# Designing a minibinder for a Leptospira PF07611 domain protein

The target is a PF07611 domain protein from Leptospira.

Target sequence: MKPLPEITRKAYDEMVEYTRSNGIRLIIVLMPIQIEEIFCRNRGLYHPLENYALRAATYFEKKGIPVLKLRKETSEMCGEVIEVSGEKKFSGIRDYFIPEDGHLTVSGNRWAKRVLEKQLKELEKNAF

Starting binder: MFVRKRVSSGKLDDEIIEILRELLPDRNVVKVIPVDENGDVYVYVASEDKEVERRISSLLDRI

The predicted pose of the binder on its target:
Amino acid sequence: MKPLPEITRKAYDEMVEYTRSNGIRLIIVLMPIQIEEIFCRNRGLYHPLENYALRAATYFEKKGIPVLKLRKETSEMCGEVIEVSGEKKFSGIRDYFIPEDGHLTVSGNRWAKRVLEKQLKELEKNAF
Amino acid sequence: MFVRKRVSSGKLDDEIIEILRELLPDRNVVKVIPVDENGDVYVYVASEDKEVERRISSLLDRI
Repeated sequence: MKPLPEITRKAYDEMVEYTRSNGIRLIIVLMPIQIEEIFCRNRGLYHPLENYALRAATYFEKKGIPVLKLRKETSEMCGEVIEVSGEKKFSGIRDYFIPEDGHLTVSGNRWAKRVLEKQLKELEKNAF
Repeated sequence: MFVRKRVSSGKLDDEIIEILRELLPDRNVVKVIPVDENGDVYVYVASEDKEVERRISSLLDRI
């Protein structure tokens, strides 16, 4: 895996040092790509479009900075039965993200909040 | 207040920021790394301290 570009790495180094020196907790949130193939990756196969985000995540993890990986919680977007407005249907990326707009739907906001709450609670539990 | 870098739409990040504001204590700095086809990196800082915002924004403008 290639390292981050030098200009990016230097900026991240300064951000990490600045936040640590000032007692500011830095948390990284890794958003999923809004492409169904990537959301529903089978068998853990890596996708080339994820390279930059994975390199950034690796950088922060090596520095001991928490990285919340929301994509690991996307299985419900991949053809599962869900309930929307009282009706059962098979899930898809469009139930969570507005097409071509990228905003979260009502279900998308509920998903994001649930996932962030879960991962933040796990983060706080491990910090003790 | 959030510091944004290379925000292509702002719409997805705004919703995530709103959730993070609800869930995180003051003085947290949050960097969101969305993955898109262009490989852009987005950084968001959730802080009430304007000097933190200015400093982080300045650093990220260099990327």

All structures and binding outcomes described here are computational predictions, not measurements.

## Strand 1 and the binder's helices

Problem 1. With the starting binder as the baseline, what is the effect of L24R in a loop plus I56S and L59R in helix 2?

Solution. The mutant is a poorer predicted binder. In the baseline, binder L24 meets target L120, while I56 and L59 cover target M15 and its neighbours. The mutant cannot be placed reliably, so its contacts are unknown, but polar replacements probably suit these greasy surfaces badly.

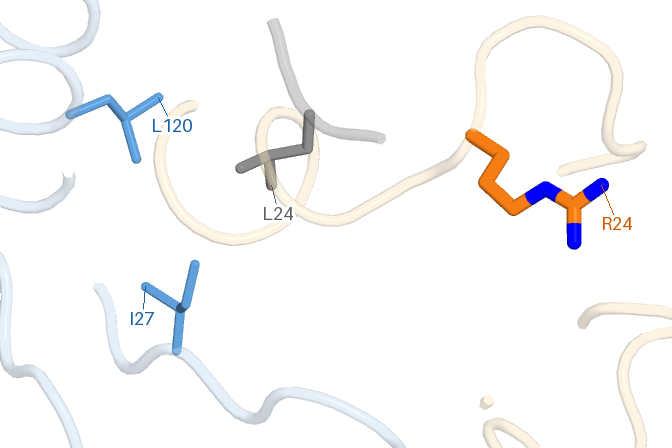
L24R is overlaid on the baseline pose near target I27 and L120, with the old side chain gray, the new one orange and target residues blue. Each close-up shows one of several predicted models, with close polar atoms joined by dashes; the discussion ignores those that don't recur across predictions.

Problem 2. How do V29E in strand 1, G39V in strand 2 and R55W in helix 2 fare?

Solution. They are expected to reduce affinity. Binder V29 pairs its backbone with target R25 and I27 and rests against target I24 and L26. Binder G39 grazes target Y52, and R55 lies against target Y18. No dependable arrangement emerges for the mutant; a charge among nonpolar side chains is one plausible cause.

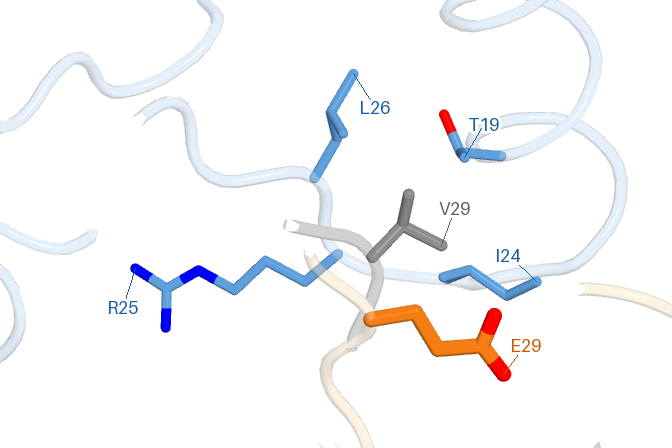
V29E is shown with target T19, I24, R25 and L26.

Problem 3. What follows from E22Y in helix 1, E37D in a loop and I63W at the C-terminus?

Solution. The combination is predicted to be deleterious. Tyrosine cannot keep the salt bridge from binder E22 to target K113, and tryptophan may be too large where I63 fits against target T8, A11 and Y12. Binder E37 only brushes target L49. The new contacts are unresolved.

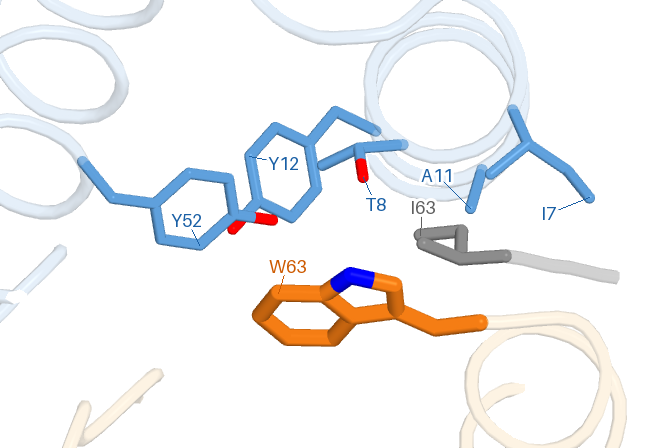
I63W is shown beside target I7, T8, A11 and Y12.

Problem 4. What happens with I19Q in helix 1 and V32M in strand 1?

Solution. Predicted affinity falls. Binder I19 sits against target A112, K113 and L116, whereas V32 hardly reaches target V29 and M31. Glutamine may fit the helix contact poorly, or methionine may crowd the strand, but the mutant's placement is too uncertain to tell.

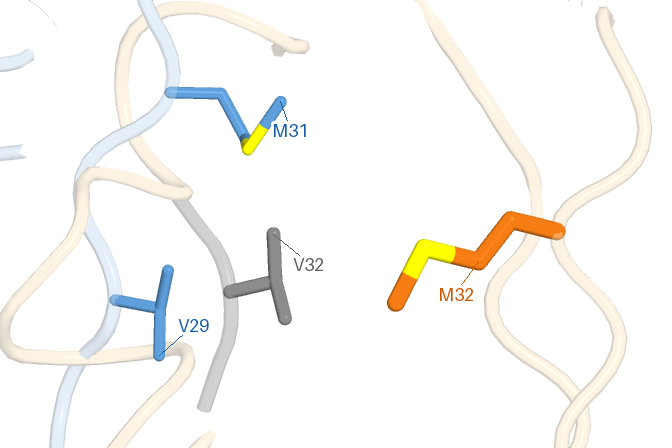
V32M is overlaid on the baseline pose near target V29 and M31.

Problem 5. How does the binder respond to L12S in a loop and V29T in strand 1?

Solution. This pair is expected to reduce affinity. Binder L12 nestles among target M31, F97 and L104, and binder V29 lies against target I24 and L26. The mutant has no well-defined position. Both substitutions bring hydroxyls to nonpolar sites, which may be costly even though threonine keeps valine's shape.

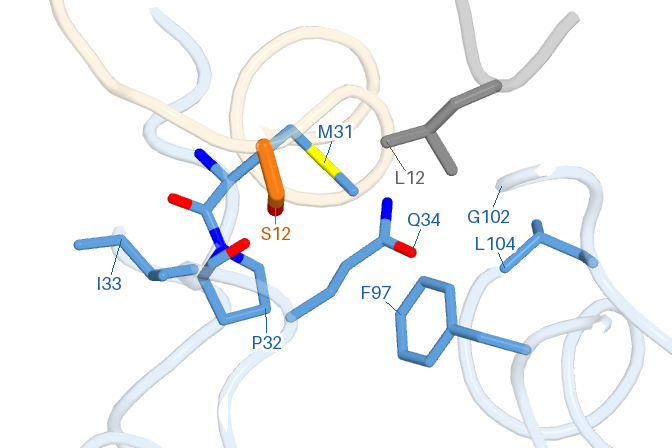
L12S is overlaid on the baseline pose near target M31, F97 and L104.

## Helix 2 and the hydrophobic surface

Problem 6. What do R55W in helix 2 and the terminal substitution I63L do together?

Solution. They make a poorer predicted binder. The original residues touch one target helix, R55 at target Y18 and I63 at target T8, A11 and Y12. Both replacements could in principle make nonpolar contacts there, and without a trustworthy mutant structure the result remains unexplained.

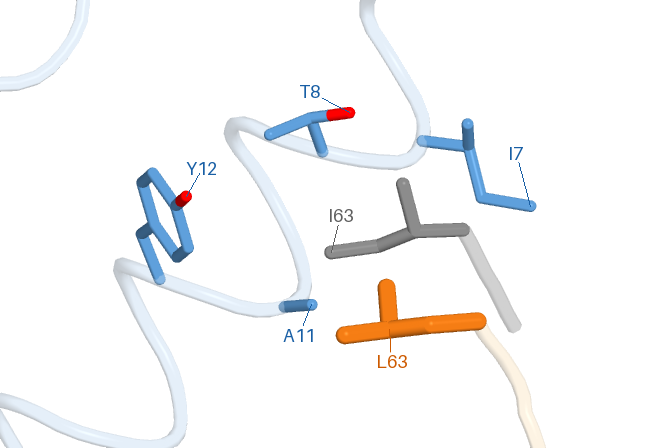
I63L is shown with target I7, T8, A11 and Y12.

Problem 7. How do L24W in a loop, V30I in strand 1 and V52F in helix 2 compare with the baseline?

Solution. The set is predicted to be deleterious. Binder L24 contacts target L120, V52 contacts target I24, and V30 skims target I27 and V29. Every replacement is larger, so crowding is a reasonable guess, although the mutant's contacts cannot be assigned.

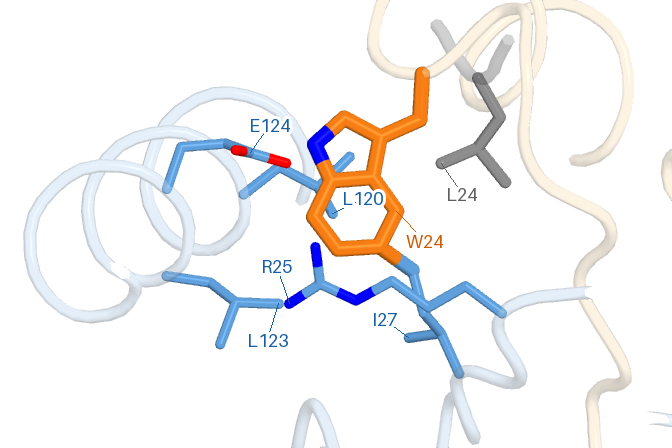
L24W is shown among target R25, I27, L120 and E124.

Problem 8. What is the effect of L20K in helix 1 with K31H in strand 1?

Solution. Affinity is expected to drop. Binder K31 hydrogen-bonds to target Y12 and lies along target I28 and F60, a reach histidine may not match. Binder L20 has no consistent target contact, but a charge there could disturb the binder's own fold. The mutant's binding mode is uncertain.

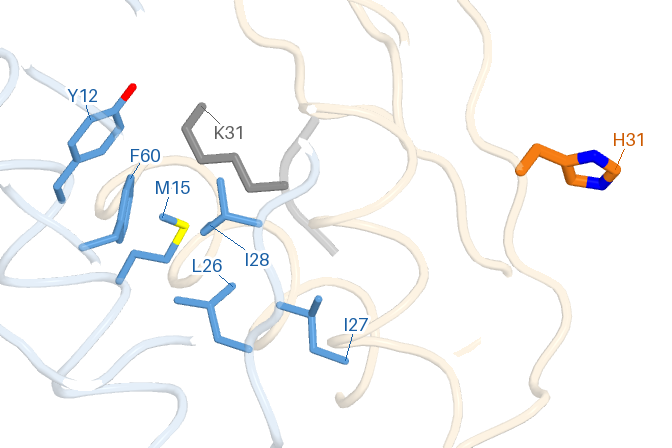
K31H is overlaid on the baseline pose near target Y12, I28 and F60.

Problem 9. What comes of I16V in helix 1 and L59K in helix 2?

Solution. The result is a poorer predicted binder. Binder I16 touches target M31, and L59 covers target E14 and M15. Lysine might pair with that glutamate, but no reliable structure supports this. Reduced nonpolar contact at either site could account for the loss.

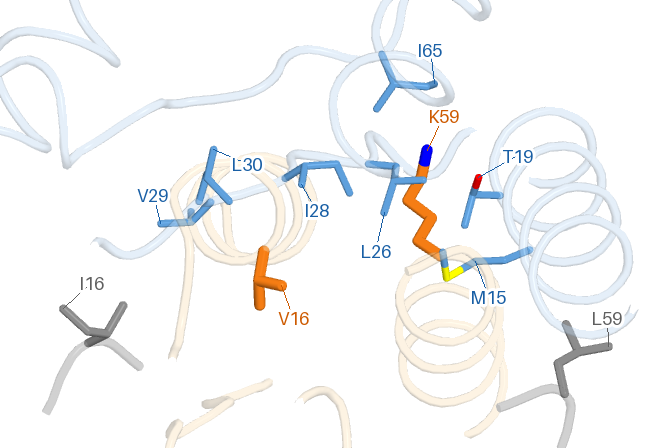
I16V and L59K are overlaid on the baseline pose with target M15, I28, V29 and L30.

## Helix 1 and the end of strand 1

Problem 10. How do P34A in strand 1 and E51M in helix 2 fare?

Solution. They are predicted to be neutral, and the baseline stays. Alanine reaches target M31, which proline did not steadily contact, while position 51 loses a faint contact with target Y18. The binder shifts, gaining contacts with target H103, L104 and N109, but its I19 leaves target L116. These changes may offset one another.

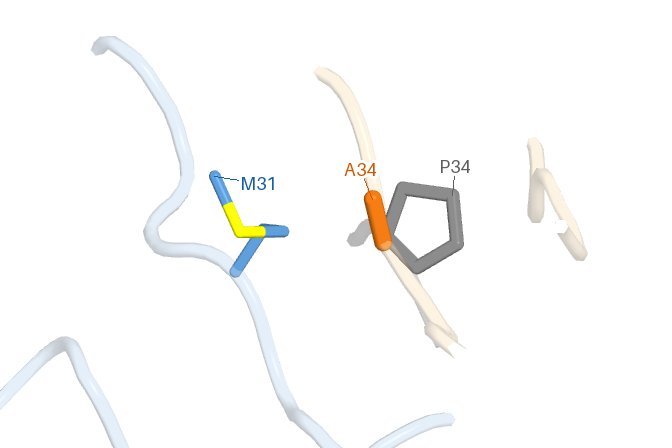
P34A is shown next to target M31.

Problem 11. What happens with L12N in a loop, V29S in strand 1 and R62H in helix 2?

Solution. The substitutions are expected to reduce affinity. Polar groups replace the side chains that meet target M31, F97 and L104 (binder L12) and target I24 and L26 (binder V29). Mostly uncharged histidine is also unlikely to keep R62's salt bridge to target E14. Any of these could matter, as the mutant cannot be positioned with confidence.

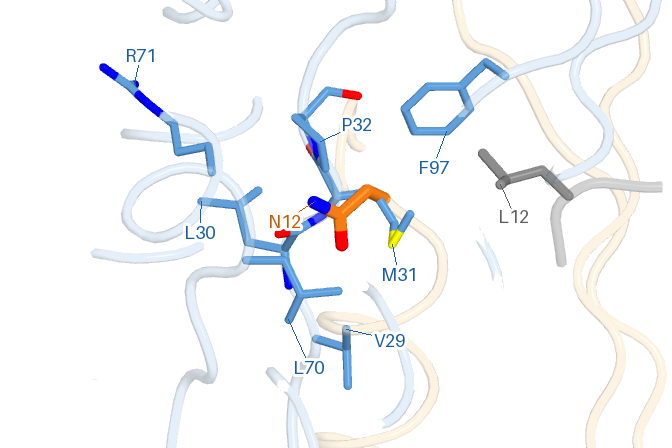
L12N is overlaid on the baseline pose near target M31, P32 and F97.

Problem 12. What follows from I19H in helix 1, P34Q in strand 1 and E37R in a loop?

Solution. The mutant is expected to enhance affinity greatly and becomes the baseline. Binder H19 keeps isoleucine's contact with target K113 and exchanges target A112 and L116 for a hydrogen bond to target E117. Binder Q34 reaches target M31, while R37, like the glutamate before it, stays peripheral.

The binder also shifts: its G10 backbone hydrogen-bonds to target H103, D13 bonds to target N109, and F2 meets target P5, although L12 leaves target L104. Histidine plausibly suits this charged patch, and reaching target M31 brought no net gain in the P34A mutant. Still, no substitution is tested alone, so the credit belongs to the set.

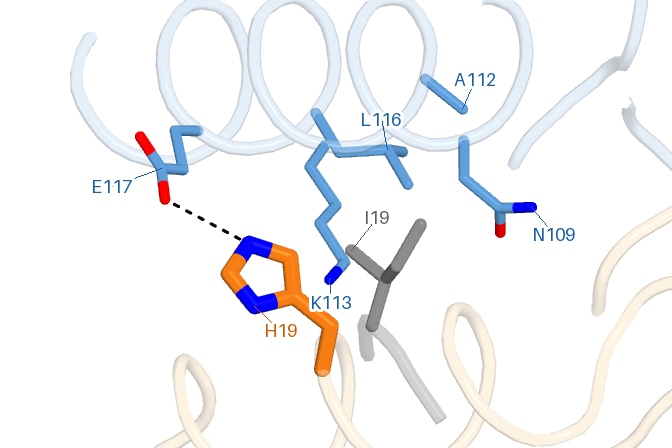
I19H is shown with target A112, K113, L116 and E117.

Problem 13. On this baseline, what do V3I near the N-terminus, I16K in helix 1 and I56S in helix 2 do?

Solution. They are predicted to be strongly deleterious. Binder I16 now lies against target L104, N109, A112 and K113, V3 meets target Y52, and I56 covers target M15 and Y18. The mutant's contacts are undetermined, but lysine may bury a charge near target K113, and serine probably gives up nonpolar packing.

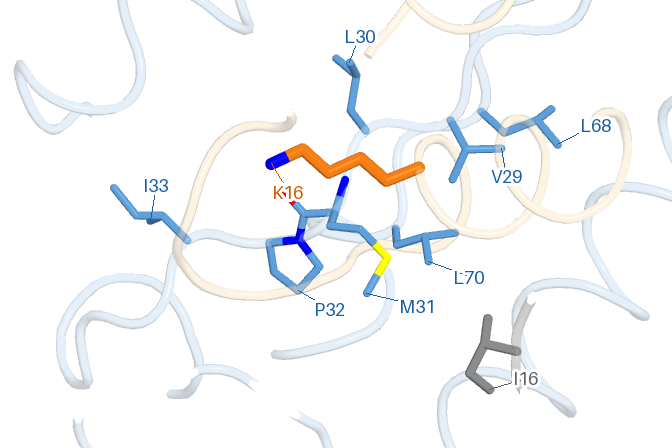
I16K is overlaid on the baseline pose near target V29, M31, L68 and L70.

Problem 14. What about I16W in helix 1, V32L in strand 1 and L59Y in helix 2?

Solution. This is a far poorer predicted binder. In the baseline, I16 fits beside target L104 and A112, V32 rests on target V29 and M31, and L59 on target E14 and M15. No credible complex emerges with the bulkier residues, suggesting that at least one site lacks room.

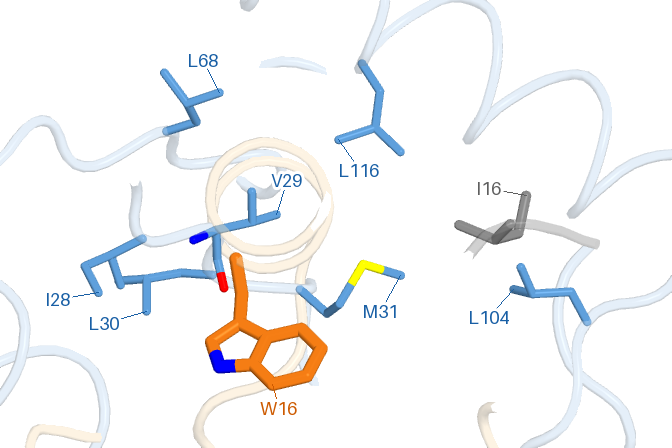
I16W is overlaid on the baseline pose near target M31, L104 and L116.

## Strand 1 and nearby loops

Problem 15. How do K11L in a loop and K31L in strand 1 fare?

Solution. The pair is predicted to be beneficial and is carried forward. Binder L31 loses lysine's hydrogen bond to target Y12, but keeps the backbone pairing and the packing against target Y12, M15 and I28, and adds target F60. Binder L11 retains target G102 while releasing target D101. Elsewhere, binder F2 and L60 lose target P5 and Y12, respectively. Leucine at 31 may spare the cost of burying a charge, though K11L could also contribute.

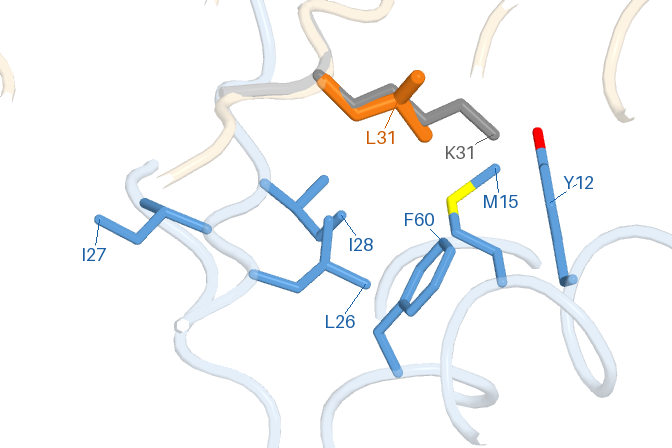
K31L is shown among target Y12, M15, I28 and F60.

Problem 16. What is the effect of R27E in a loop, N28I in strand 1 and D40N in strand 2?

Solution. The mutant is a better predicted binder and becomes the baseline. Binder I28 trades asparagine's hydrogen bond to target R25 for broader packing across target R25, I27 and F128. Binder E27 keeps the backbone bond to target R25 but drops arginine's contacts with target N22 and I24. Position 40 has no lasting target contact in either form.

Binder L60 regains target Y12, while V3, I16 and L23 lose target Y52, K113 and L120, respectively. Isoleucine favors strands and extends the nonpolar surface, which may explain the gain, but its effect is not isolated.

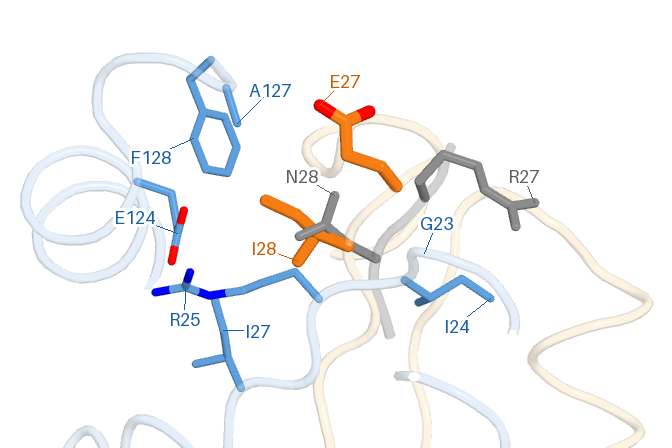
N28I and R27E are shown with target I24, R25, I27 and F128.

## The whole interface

The best design carries K11L, I19H, R27E, N28I, K31L, P34Q, E37R and D40N, and is a far better predicted binder than the start.

Final sequence: MFVRKRVSSGLLDDEIIEHLRELLPDEIVVLVIQVDRNGNVYVYVASEDKEVERRISSLLDRI

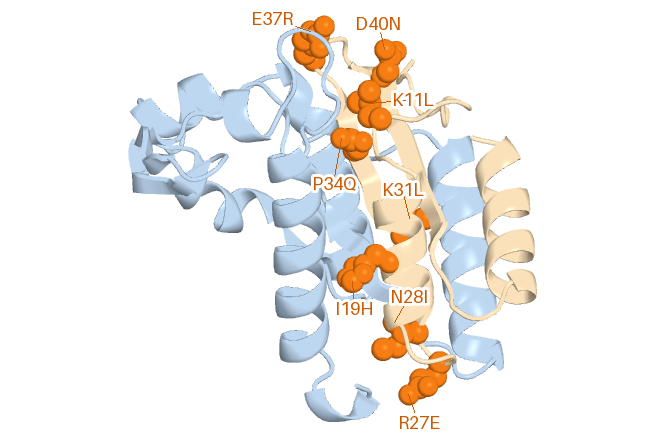
The final complex shows the target in pale blue, the binder in pale orange and the substituted side chains as orange spheres.

The predictions favor a binder strand whose positions 29, 31 and 33 pair with the target backbone from R25 to M31. Its preferred side chains are aliphatic: I28 toward target I27 and F128, V29 toward target I24 and L26, L31 toward target M15 and I28, and I33 toward target L30.

Around this strand, they favor keeping medium-sized hydrophobic residues at binder positions 12 and 16, and at 56, 59 and 63 along the target helix spanning T8 to Y18. Polar residues suit the margins, with binder D13 at target N109, E15 and H19 at target K113, and R62 at target E14.

The predictions disfavor mutants that put charges, small polar groups or bulky aromatics at the aliphatic sites, and even conservative replacements there appear in poorer predicted binders. Because every mutant combines substitutions, these preferences for individual positions remain inferences.